Substitutions in an antibody designed against an Acidovorax lysozyme inhibitor domain

The target was a C-type lysozyme inhibitor domain-containing protein from an unclassified Acidovorax, possibly a single domain of it.

Target sequence: MQRVTTYACDRGPMLVVHWPAQPDGPALLEMNGRTVPLQPERVASGFGYGDGGTYIRGKGNTMYMHTPRALRVNCEAR

The binder was an antibody Fv, with its heavy chain (HC) and light chain (LC) each numbered sequentially.

Starting sequences: VH: QVQLQQWGAGLLKPSETLSLTCGVYGESLSNYLLSWVRQPPGKRLEWIGEIDSNGNTNYHPSLKSRVTISLDMSKNQFSLNLTSVTAADTAVYFCARVALFDPNDEDPWGQGTLVTVSS VL: DIQMTQSPSFVSASVGDRVTITCRASQGDDLSLAWYQQKPGKAPKLVIYAASKLESGVPSRFSGSGSGTEFTLTISSLQPEDFATYYCQHHDKYYSFGQGTKLEIK

The two are predicted to dock like this:
């Protein structure tokens, strides 16, 4: 079963996260028709996924994205 | 090759409004963050704020009450308005473009505009 | 607001020397840290992003390292074109820049 969450963010495009079926599998971050695989990362609570430059962190209905060059964007599940 | 060119008045009196425009040539504004940064003479760079292609803004809190960044998609331009200027606003002002998620994209800057607020 | 402190404030060195510049951030992570080079009268140029990744077109004599709150920029063999002021920059909710390190080449 593939779970998908769409996020509306304070800047930039809508972000779509395709959650892994297995806890140790990658999440797929989709933005502007591009898909980036993000590996699970250890976090204190909620979820975390990253690829060594871009990462997402979230809990409940909120998420933020960090990229190497731009300020983080803050997002809410739709 | 993307290029940023900026223009606007460089000499202001106290209480006037600073107004600068940045044109982006060679690429569309879509899917980028467009920002203004300033550097007072002999001091560090200070980020002012940014705007995305949908008009969403993010401003540094120390300037938020006086700053407006605006976007004109039809002209591929964005602008900075800073109200109620004082001598503390004297700086070289730069526009810049930042890619949100592609680390291989360019992050070009404008040439800089010295804005002097007289006494 | 994130405080960025650089040391030293200036470096005087010869062509061929190895130079290290340090940046301390009051908080943040190493993926948010960048280094910029600025020459007089010019806009800053990105040199290093994500603490250690080299920007395209930047010579390999530049490298970045560090994590947590302490970061370094190293130039392994100075060239005449490397004289400039170097700024570290951290980003989170907004960008914060260090006060700069001026590198003079003898």
């Amino acid at each position: 079963m593939q779970r998908v969450t769409t996020y509306a963010c304070d800047r930039g495009p809508m972000l779509v996260v395709h959650w892994p079926a297995q806890p140790d599998g990658p999440a797929l971050l989709e933005m502007n028709g591009r898909t980036v695989p993000l590996q699970p990362e250890r976090v204190a609570s909620g979820f975390g996924y990253g690829d060594g430059g871009t990462y997402i962190r979230g809990k409940g209905n909120t998420m933020y994205m960090h990229t190497p060059r731009a300020l983080r964007v803050n997002c809410e599940a739709r | 090759q993307v290029q940023l060119q900026q223009w606007g008045a460089g000499l202001l009196k106290p209480s006037e409004t600073l107004s600068l425009t940045c044109g982006v040539y060679g690429e569309s504004l879509s899917n980028y963050l467009l920002s203004w940064v300033r550097q007072p003479p002999g001091k560090r760079l200070e980020w002012i704020g940014e705007i995305d292609s949908n008009g969403n803004t993010n401003y540094h809190p120390s300037l938020k009450s006086r700053v407006t960044i605006s976007l004109d998609m039809s002209k591929n331009q964005f602008s900075l308005n800073l109200t109620s200027v004082t001598a503390a606003d004297t700086a070289v002002y730069f526009c810049a473009r930042v890619a949100l998620f592609d680390p291989n994209d360019e992050d070009p800057w404008g040439q800089g505009t010295l804005v002097t607020v007289s006494s | 607001d994130i405080q960025m402190t650089q040391s030293p404030s200036f470096v005087s060195a010869s062509v061929g020397d190895r130079v290290t510049i340090t940046c301390r951030a009051s908080q943040g992570d190493d993926l948010s840290l960048a280094w910029y080079q600025q020459k007089p009268g010019k806009a800053p140029k990105l040199v290093i992003y994500a603490a250690s990744k080299l920007e395209s077109g930047v010579p390999s004599r530049f490298s970045g390292s560090g994590s947590g709150t302490e970061f370094t920029l190293t130039i392994s063999s100075l060239q005449p074109e490397d004289f400039a002021t170097y700024y570290c920059q951290h980003h989170d909710k907004y960008y914060s820049f260090g006060q700069g390190t001026k590198l003079e080449i003898k």

The site on the target combined a loop from Asp10 to Pro13, strand residues including Met31, Arg34, Val36 and Tyr55, and the stretch from Met65 to Asn74. At the start, HC CDR2 faced that loop, HC CDR3 reached toward target Met31, Met65 and Arg69, and the LC lay along target His66 to Arg72. All structures and binding effects described here were inferred by computation, not observed experimentally. Each mutant was built on and compared with the best design so far, the incumbent.

The first mutant put tyrosine in place of LC Lys53, in CDR2, and ranked lower than the starting design. The lysine had only grazed target Gly52, and the mutant could not be placed reliably on the target, so the contacts did not explain the loss.

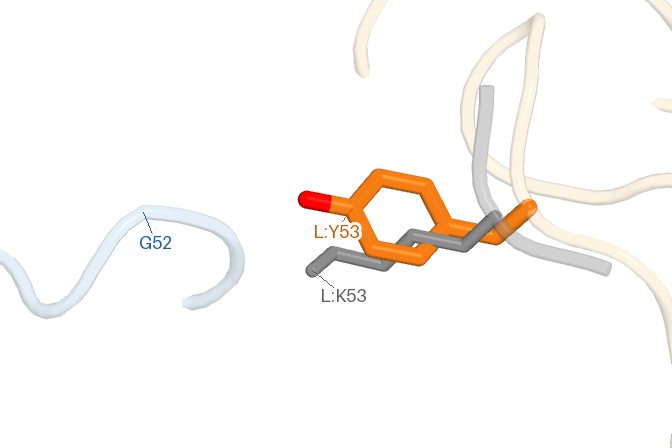
Tyrosine in place of LC Lys53 near target Gly52, with the old side chain gray, the new one orange and the target blue. These views use one predicted model apiece and draw its polar contacts as dashes; a bond that most other predictions lack is treated as absent in the text.

Glutamate in place of HC Leu100, in CDR3, gave a predicted loss. The leucine had rested against target Met65 while its backbone hydrogen-bonded to Thr67. No dependable model of the new complex emerged, although a charge would plausibly be costly beside nonpolar residues.

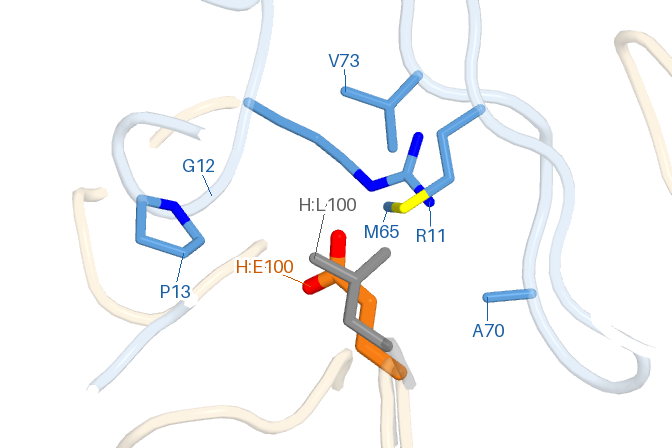
Glutamate in place of HC Leu100, with target Pro13, Met65 and Val73.

With phenylalanine in place of HC Leu100, predicted affinity was higher, and this mutant became the incumbent. The ring kept target Met65 and also reached Gly12, Pro13, Met31 and Val73. Filling this hydrophobic pocket apparently outweighed the loss of hydrogen bonds to target Thr67 and Leu71.

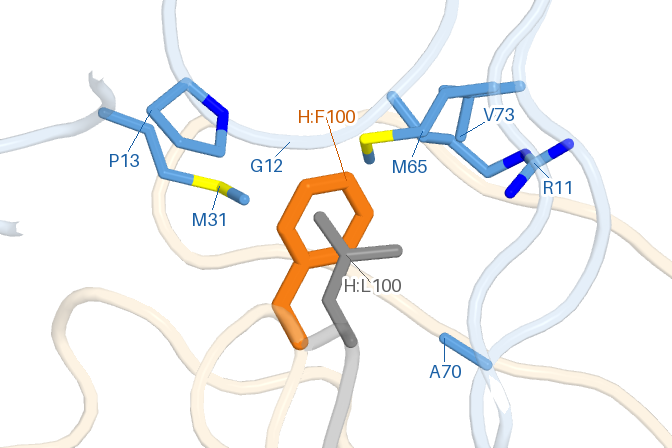
Phenylalanine in place of HC Leu100, among target Gly12, Pro13, Met31, Met65 and Val73.

Isoleucine in place of HC Asp102, further along CDR3, left the ranking essentially unchanged and was not kept. A salt bridge to target Arg34 gave way to packing against the same arginine, suggesting that this charge pair was worth little more than a nonpolar contact.

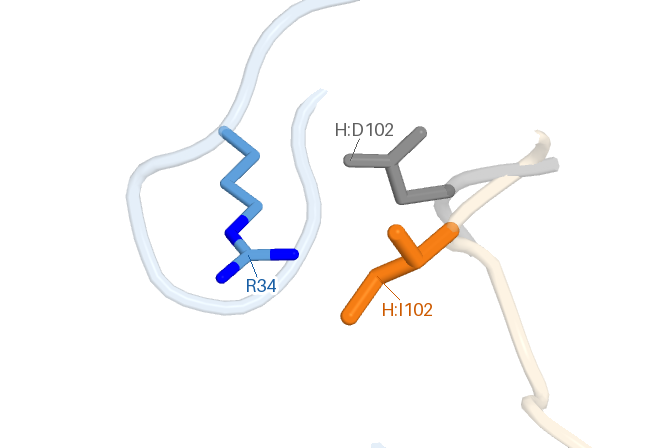
Isoleucine in place of HC Asp102, beside target Arg34.

Tyrosine in place of HC Phe101 and arginine in place of LC Lys93, one in each CDR3, together brought a predicted gain, and both were carried forward. The tyrosine stayed against target Met31 and Val36 and exchanged Arg34 for Thr54, a polar neighbor that might suit its hydroxyl. The arginine, like the lysine, scarcely reached target Leu71. Neither substitution could be credited alone.

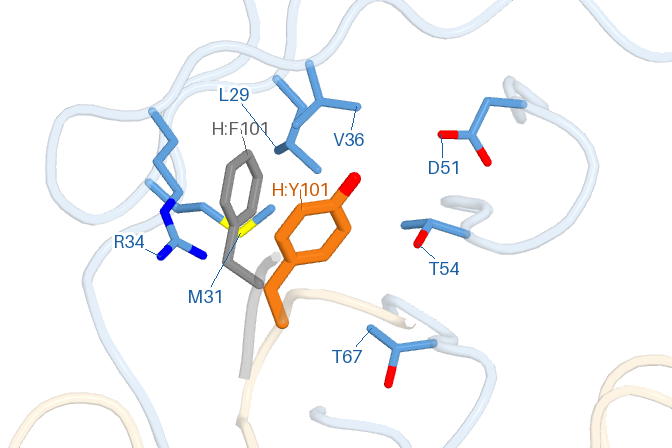
Tyrosine in place of HC Phe101, with target Met31, Arg34, Val36 and Thr54.

The mutant with glycine in place of HC Phe100 ranked far lower. The ring's packing against target Gly12, Pro13, Leu15, Met31, Met65 and Val73 vanished, leaving only glancing contact with Thr67 and Ala70. HC Tyr101 picked up some of the abandoned residues but lost target Val36. One ring apparently could not do the work of two.

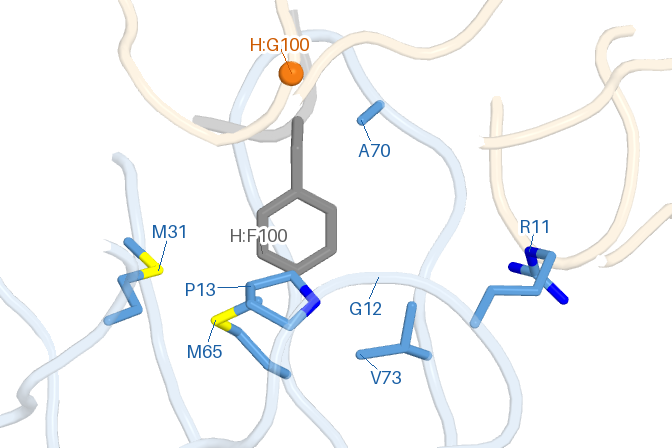
Glycine in place of HC Phe100, with target Pro13, Met31, Met65 and Ala70.

Arginine in place of HC Tyr101, combined with glutamate in place of LC Asp92 in CDR3, lowered predicted affinity. The arginine retained target Met31 but not Val36 or Thr54, and neighboring HC Phe100 lost its own contact with Met31. The glutamate preserved the salt bridge and backbone hydrogen bond to target Arg72. Poorer HC packing seemed the likelier cause, though the two effects were not separated.

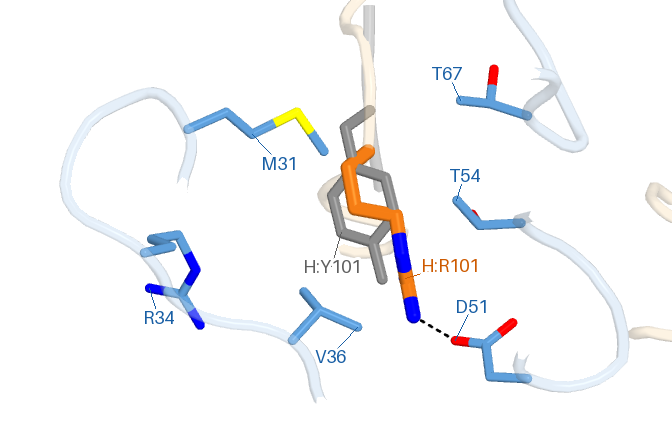
Arginine in place of HC Tyr101, with target Met31, Val36 and Thr54.

A mutant carrying tyrosine in place of HC Phe100 and lysine in place of LC Leu31, in CDR1, ranked lower. The tyrosine hydrogen-bonded to target Gly12 and, through its backbone, Thr67, but no longer packed against Leu15, Met31, Met65 or Val73. The lysine kept a backbone hydrogen bond to target His66 while losing the packing there. Added polarity at either position could have been responsible.

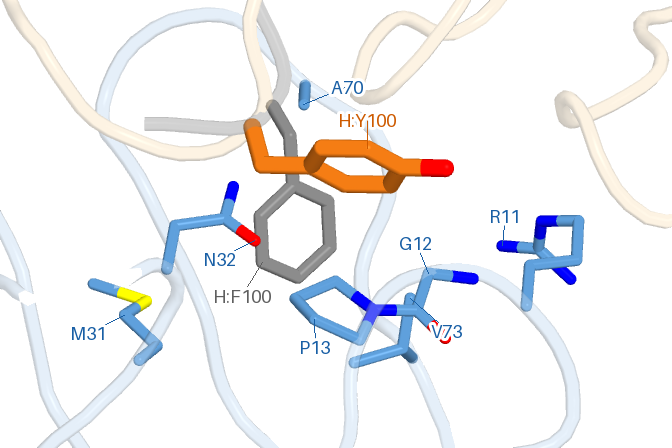
Tyrosine in place of HC Phe100, with target Gly12, Pro13, Met31 and Val73.

Valine in place of HC Phe100 produced a large predicted loss. The position was left with only a backbone hydrogen bond to target Thr67, and HC Tyr101 lost touch with target Thr54. Hydrophobicity alone seemed insufficient, presumably because valine was too short to span the pocket.

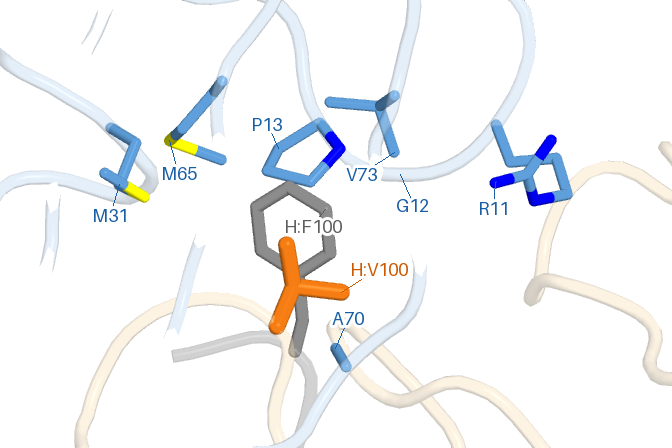
Valine in place of HC Phe100, with target Pro13, Met31, Met65 and Val73.

With serine in place of HC Asn56, in CDR2, and phenylalanine in place of HC Tyr101, predicted affinity was lower. Serine lay against target Arg11 as asparagine had, while phenylalanine kept target Met31 and Val36 but lost Thr54. This fitted a useful role for the tyrosine hydroxyl, although the serine might also have contributed to the loss.

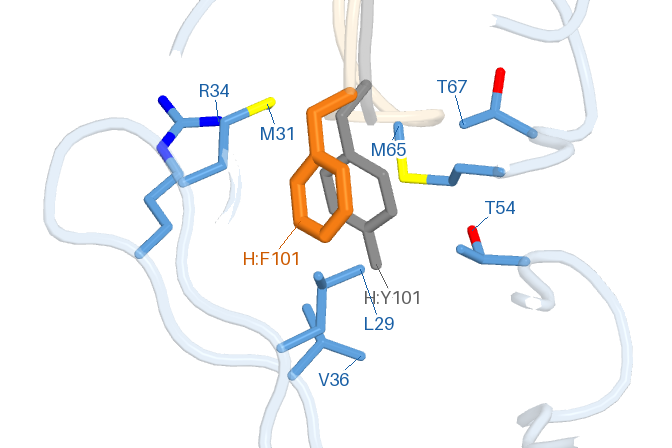
Phenylalanine in place of HC Tyr101, with target Met31, Val36 and Thr54.

Lysine in place of HC Glu50, in CDR2, together with phenylalanine in place of LC Tyr95, in CDR3, ranked far lower. The glutamate had formed a salt bridge with target Arg11, whereas the like-charged lysine hardly met it. The tyrosine had hydrogen-bonded to the backbone of target Arg69 and leaned on Leu71, but phenylalanine found no stable contact. The antibody also shifted, shedding other HC CDR2 contacts. Charge repulsion and the missing hydroxyl were both plausible causes.

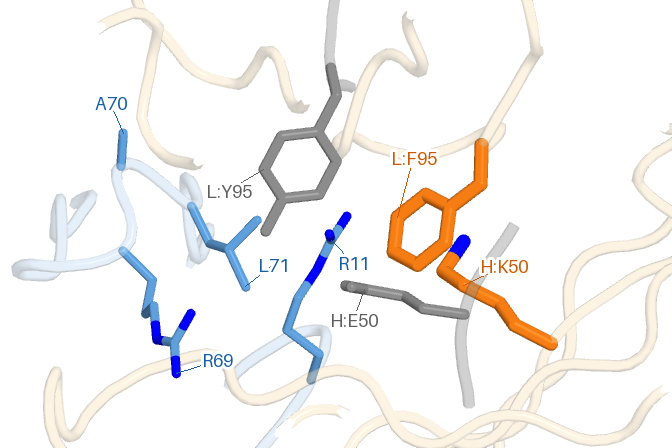
Lysine in place of HC Glu50 and phenylalanine in place of LC Tyr95, with target Arg11, Arg69 and Leu71.

Leucine in place of HC Phe100 restored the starting residue and gave a predicted loss. Its contacts shrank back to target Met65 and the backbone hydrogen bond to Thr67, while HC Tyr101 traded target Thr54 for Arg34. The preference for phenylalanine thus held with tyrosine next door, probably reflecting its broader reach.

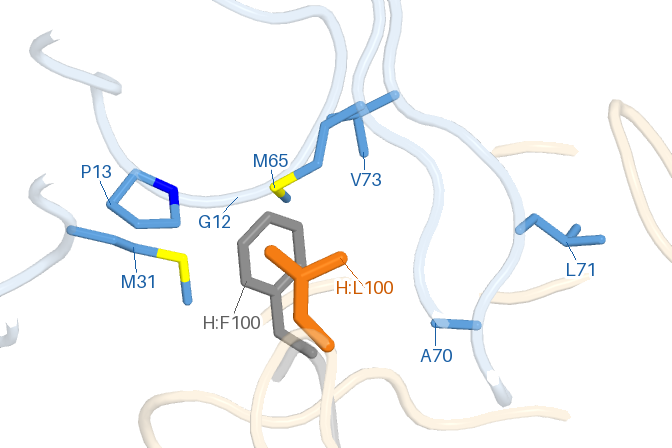
Leucine in place of HC Phe100, with target Pro13, Met31, Met65 and Val73.

For proline in place of HC Val98, near the start of CDR3, predicted affinity was far lower. Valine had packed against target Arg69 and Ala70, whereas proline only brushed Arg69. Contacts changed along the loop: despite some new ones, HC Phe100 lost target Met31 and Val73, and HC Tyr101 lost target Val36. Proline's constrained backbone probably altered how both rings were presented.

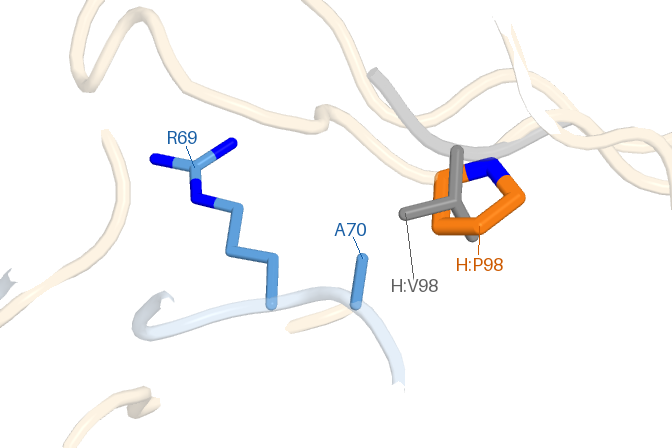
Proline in place of HC Val98, beside target Arg69 and Ala70.

Methionine in place of LC Asp92 ranked lower. The hydrogen bond between its backbone and that of target Arg72 survived, but the salt bridge did not. With no other contact changes evident, this pointed to the value of the negative charge.

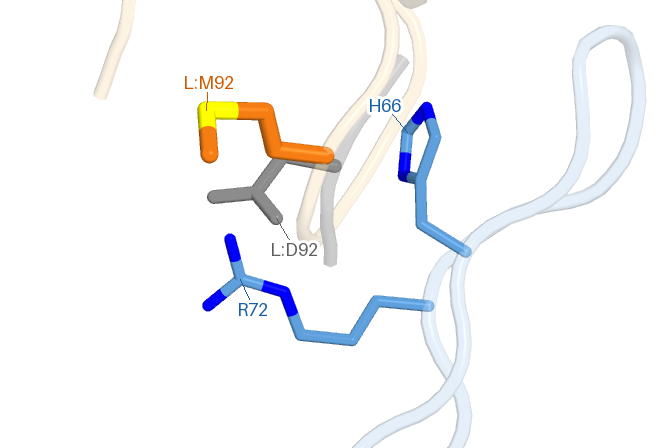
Methionine in place of LC Asp92, with target His66 and Arg72.

Tyrosine in place of HC Asp52, in CDR2, yielded a predicted gain and joined the incumbent. The aspartate had hydrogen-bonded to the backbone of target Gly12. The tyrosine instead covered Gly12 and Pro13, a surface well suited to a flat ring, and hydrogen-bonded to target Asn32. The antibody shifted, and HC Asn56 gained hydrogen bonds to the target backbone at Cys9 and Gly12, while HC Trp47, Asn58 and Val98 lost packing contacts. The benefit may therefore have come partly from the new orientation.

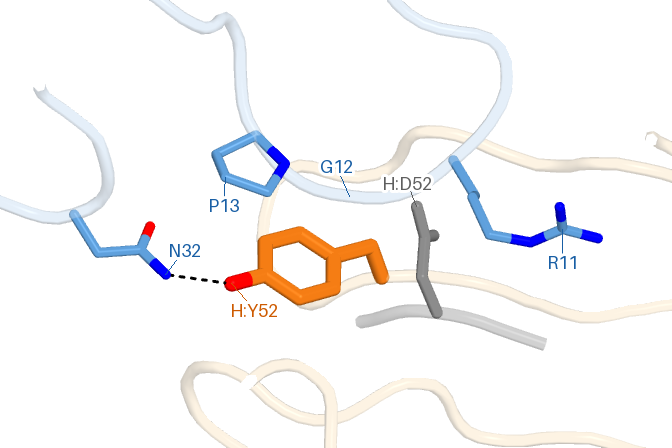
Tyrosine in place of HC Asp52, with target Gly12, Pro13 and Asn32.

Asparagine in place of HC Leu33, in CDR1, and alanine in place of LC His91, in CDR3, together caused a large predicted loss. The leucine had packed against target Arg11 and Leu71, and the histidine against Leu71 and Arg72, with a hydrogen bond to the Arg72 backbone. Both replacements made only marginal contact, and LC Asp29 lost its salt bridge to target Arg72. Stripping the cover from target Leu71 probably mattered, but each substitution's share was unknown.

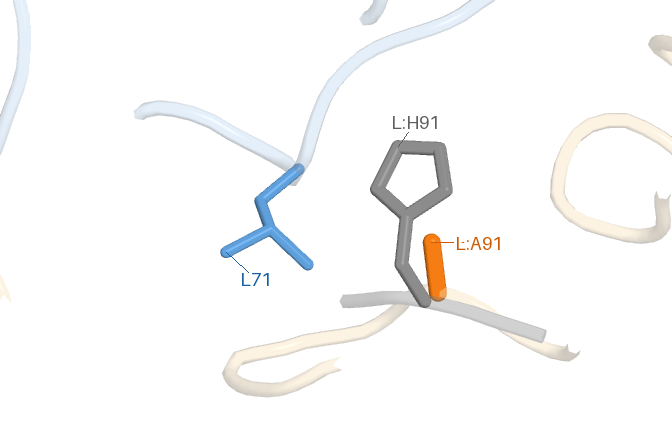
Alanine in place of LC His91 near target Leu71, with the old binder superimposed on the new pose.

The best design overall ranked far higher than the start. It carried tyrosine in place of HC Asp52, phenylalanine in place of HC Leu100, tyrosine in place of HC Phe101 and arginine in place of LC Lys93, and its interface was modelled with confidence.

Final sequences: VH: QVQLQQWGAGLLKPSETLSLTCGVYGESLSNYLLSWVRQPPGKRLEWIGEIYSNGNTNYHPSLKSRVTISLDMSKNQFSLNLTSVTAADTAVYFCARVAFYDPNDEDPWGQGTLVTVSS VL: DIQMTQSPSFVSASVGDRVTITCRASQGDDLSLAWYQQKPGKAPKLVIYAASKLESGVPSRFSGSGSGTEFTLTISSLQPEDFATYYCQHHDRYYSFGQGTKLEIK

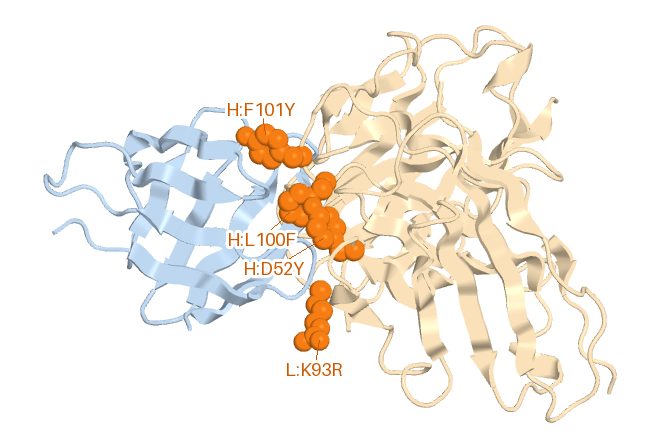
The whole final complex, with the target pale blue, the binder pale orange and the side chains that differ from the start as orange spheres.

The predictions most clearly favored phenylalanine at HC position 100, in the hydrophobic pocket around target Pro13, Met65 and Val73. Leucine ranked lower there, and valine and glycine far lower. They also favored tyrosine at HC 52, where it could both cover target Gly12 and Pro13 and bond to Asn32. Tyrosine seemed to suit HC 101, between target Met31 and Thr54, although that position was only changed alongside others.

Around these rings, the favored design paired acids with the target's arginines: HC Glu50 with Arg11, LC Asp29 and Asp92 with Arg72, and HC Asp107 and LC Glu55 with Arg69. Of these, only LC Asp92 was tested alone, and the separate salt bridge from HC Asp102 to target Arg34 appeared dispensable. The predictions argued against small or acidic side chains at HC 100, proline at HC 98 and tyrosine at LC 53. On the less certain evidence of paired substitutions, they also favored keeping the negative charge at HC 50 and enough bulk at HC 33 and LC 91 to cover target Leu71.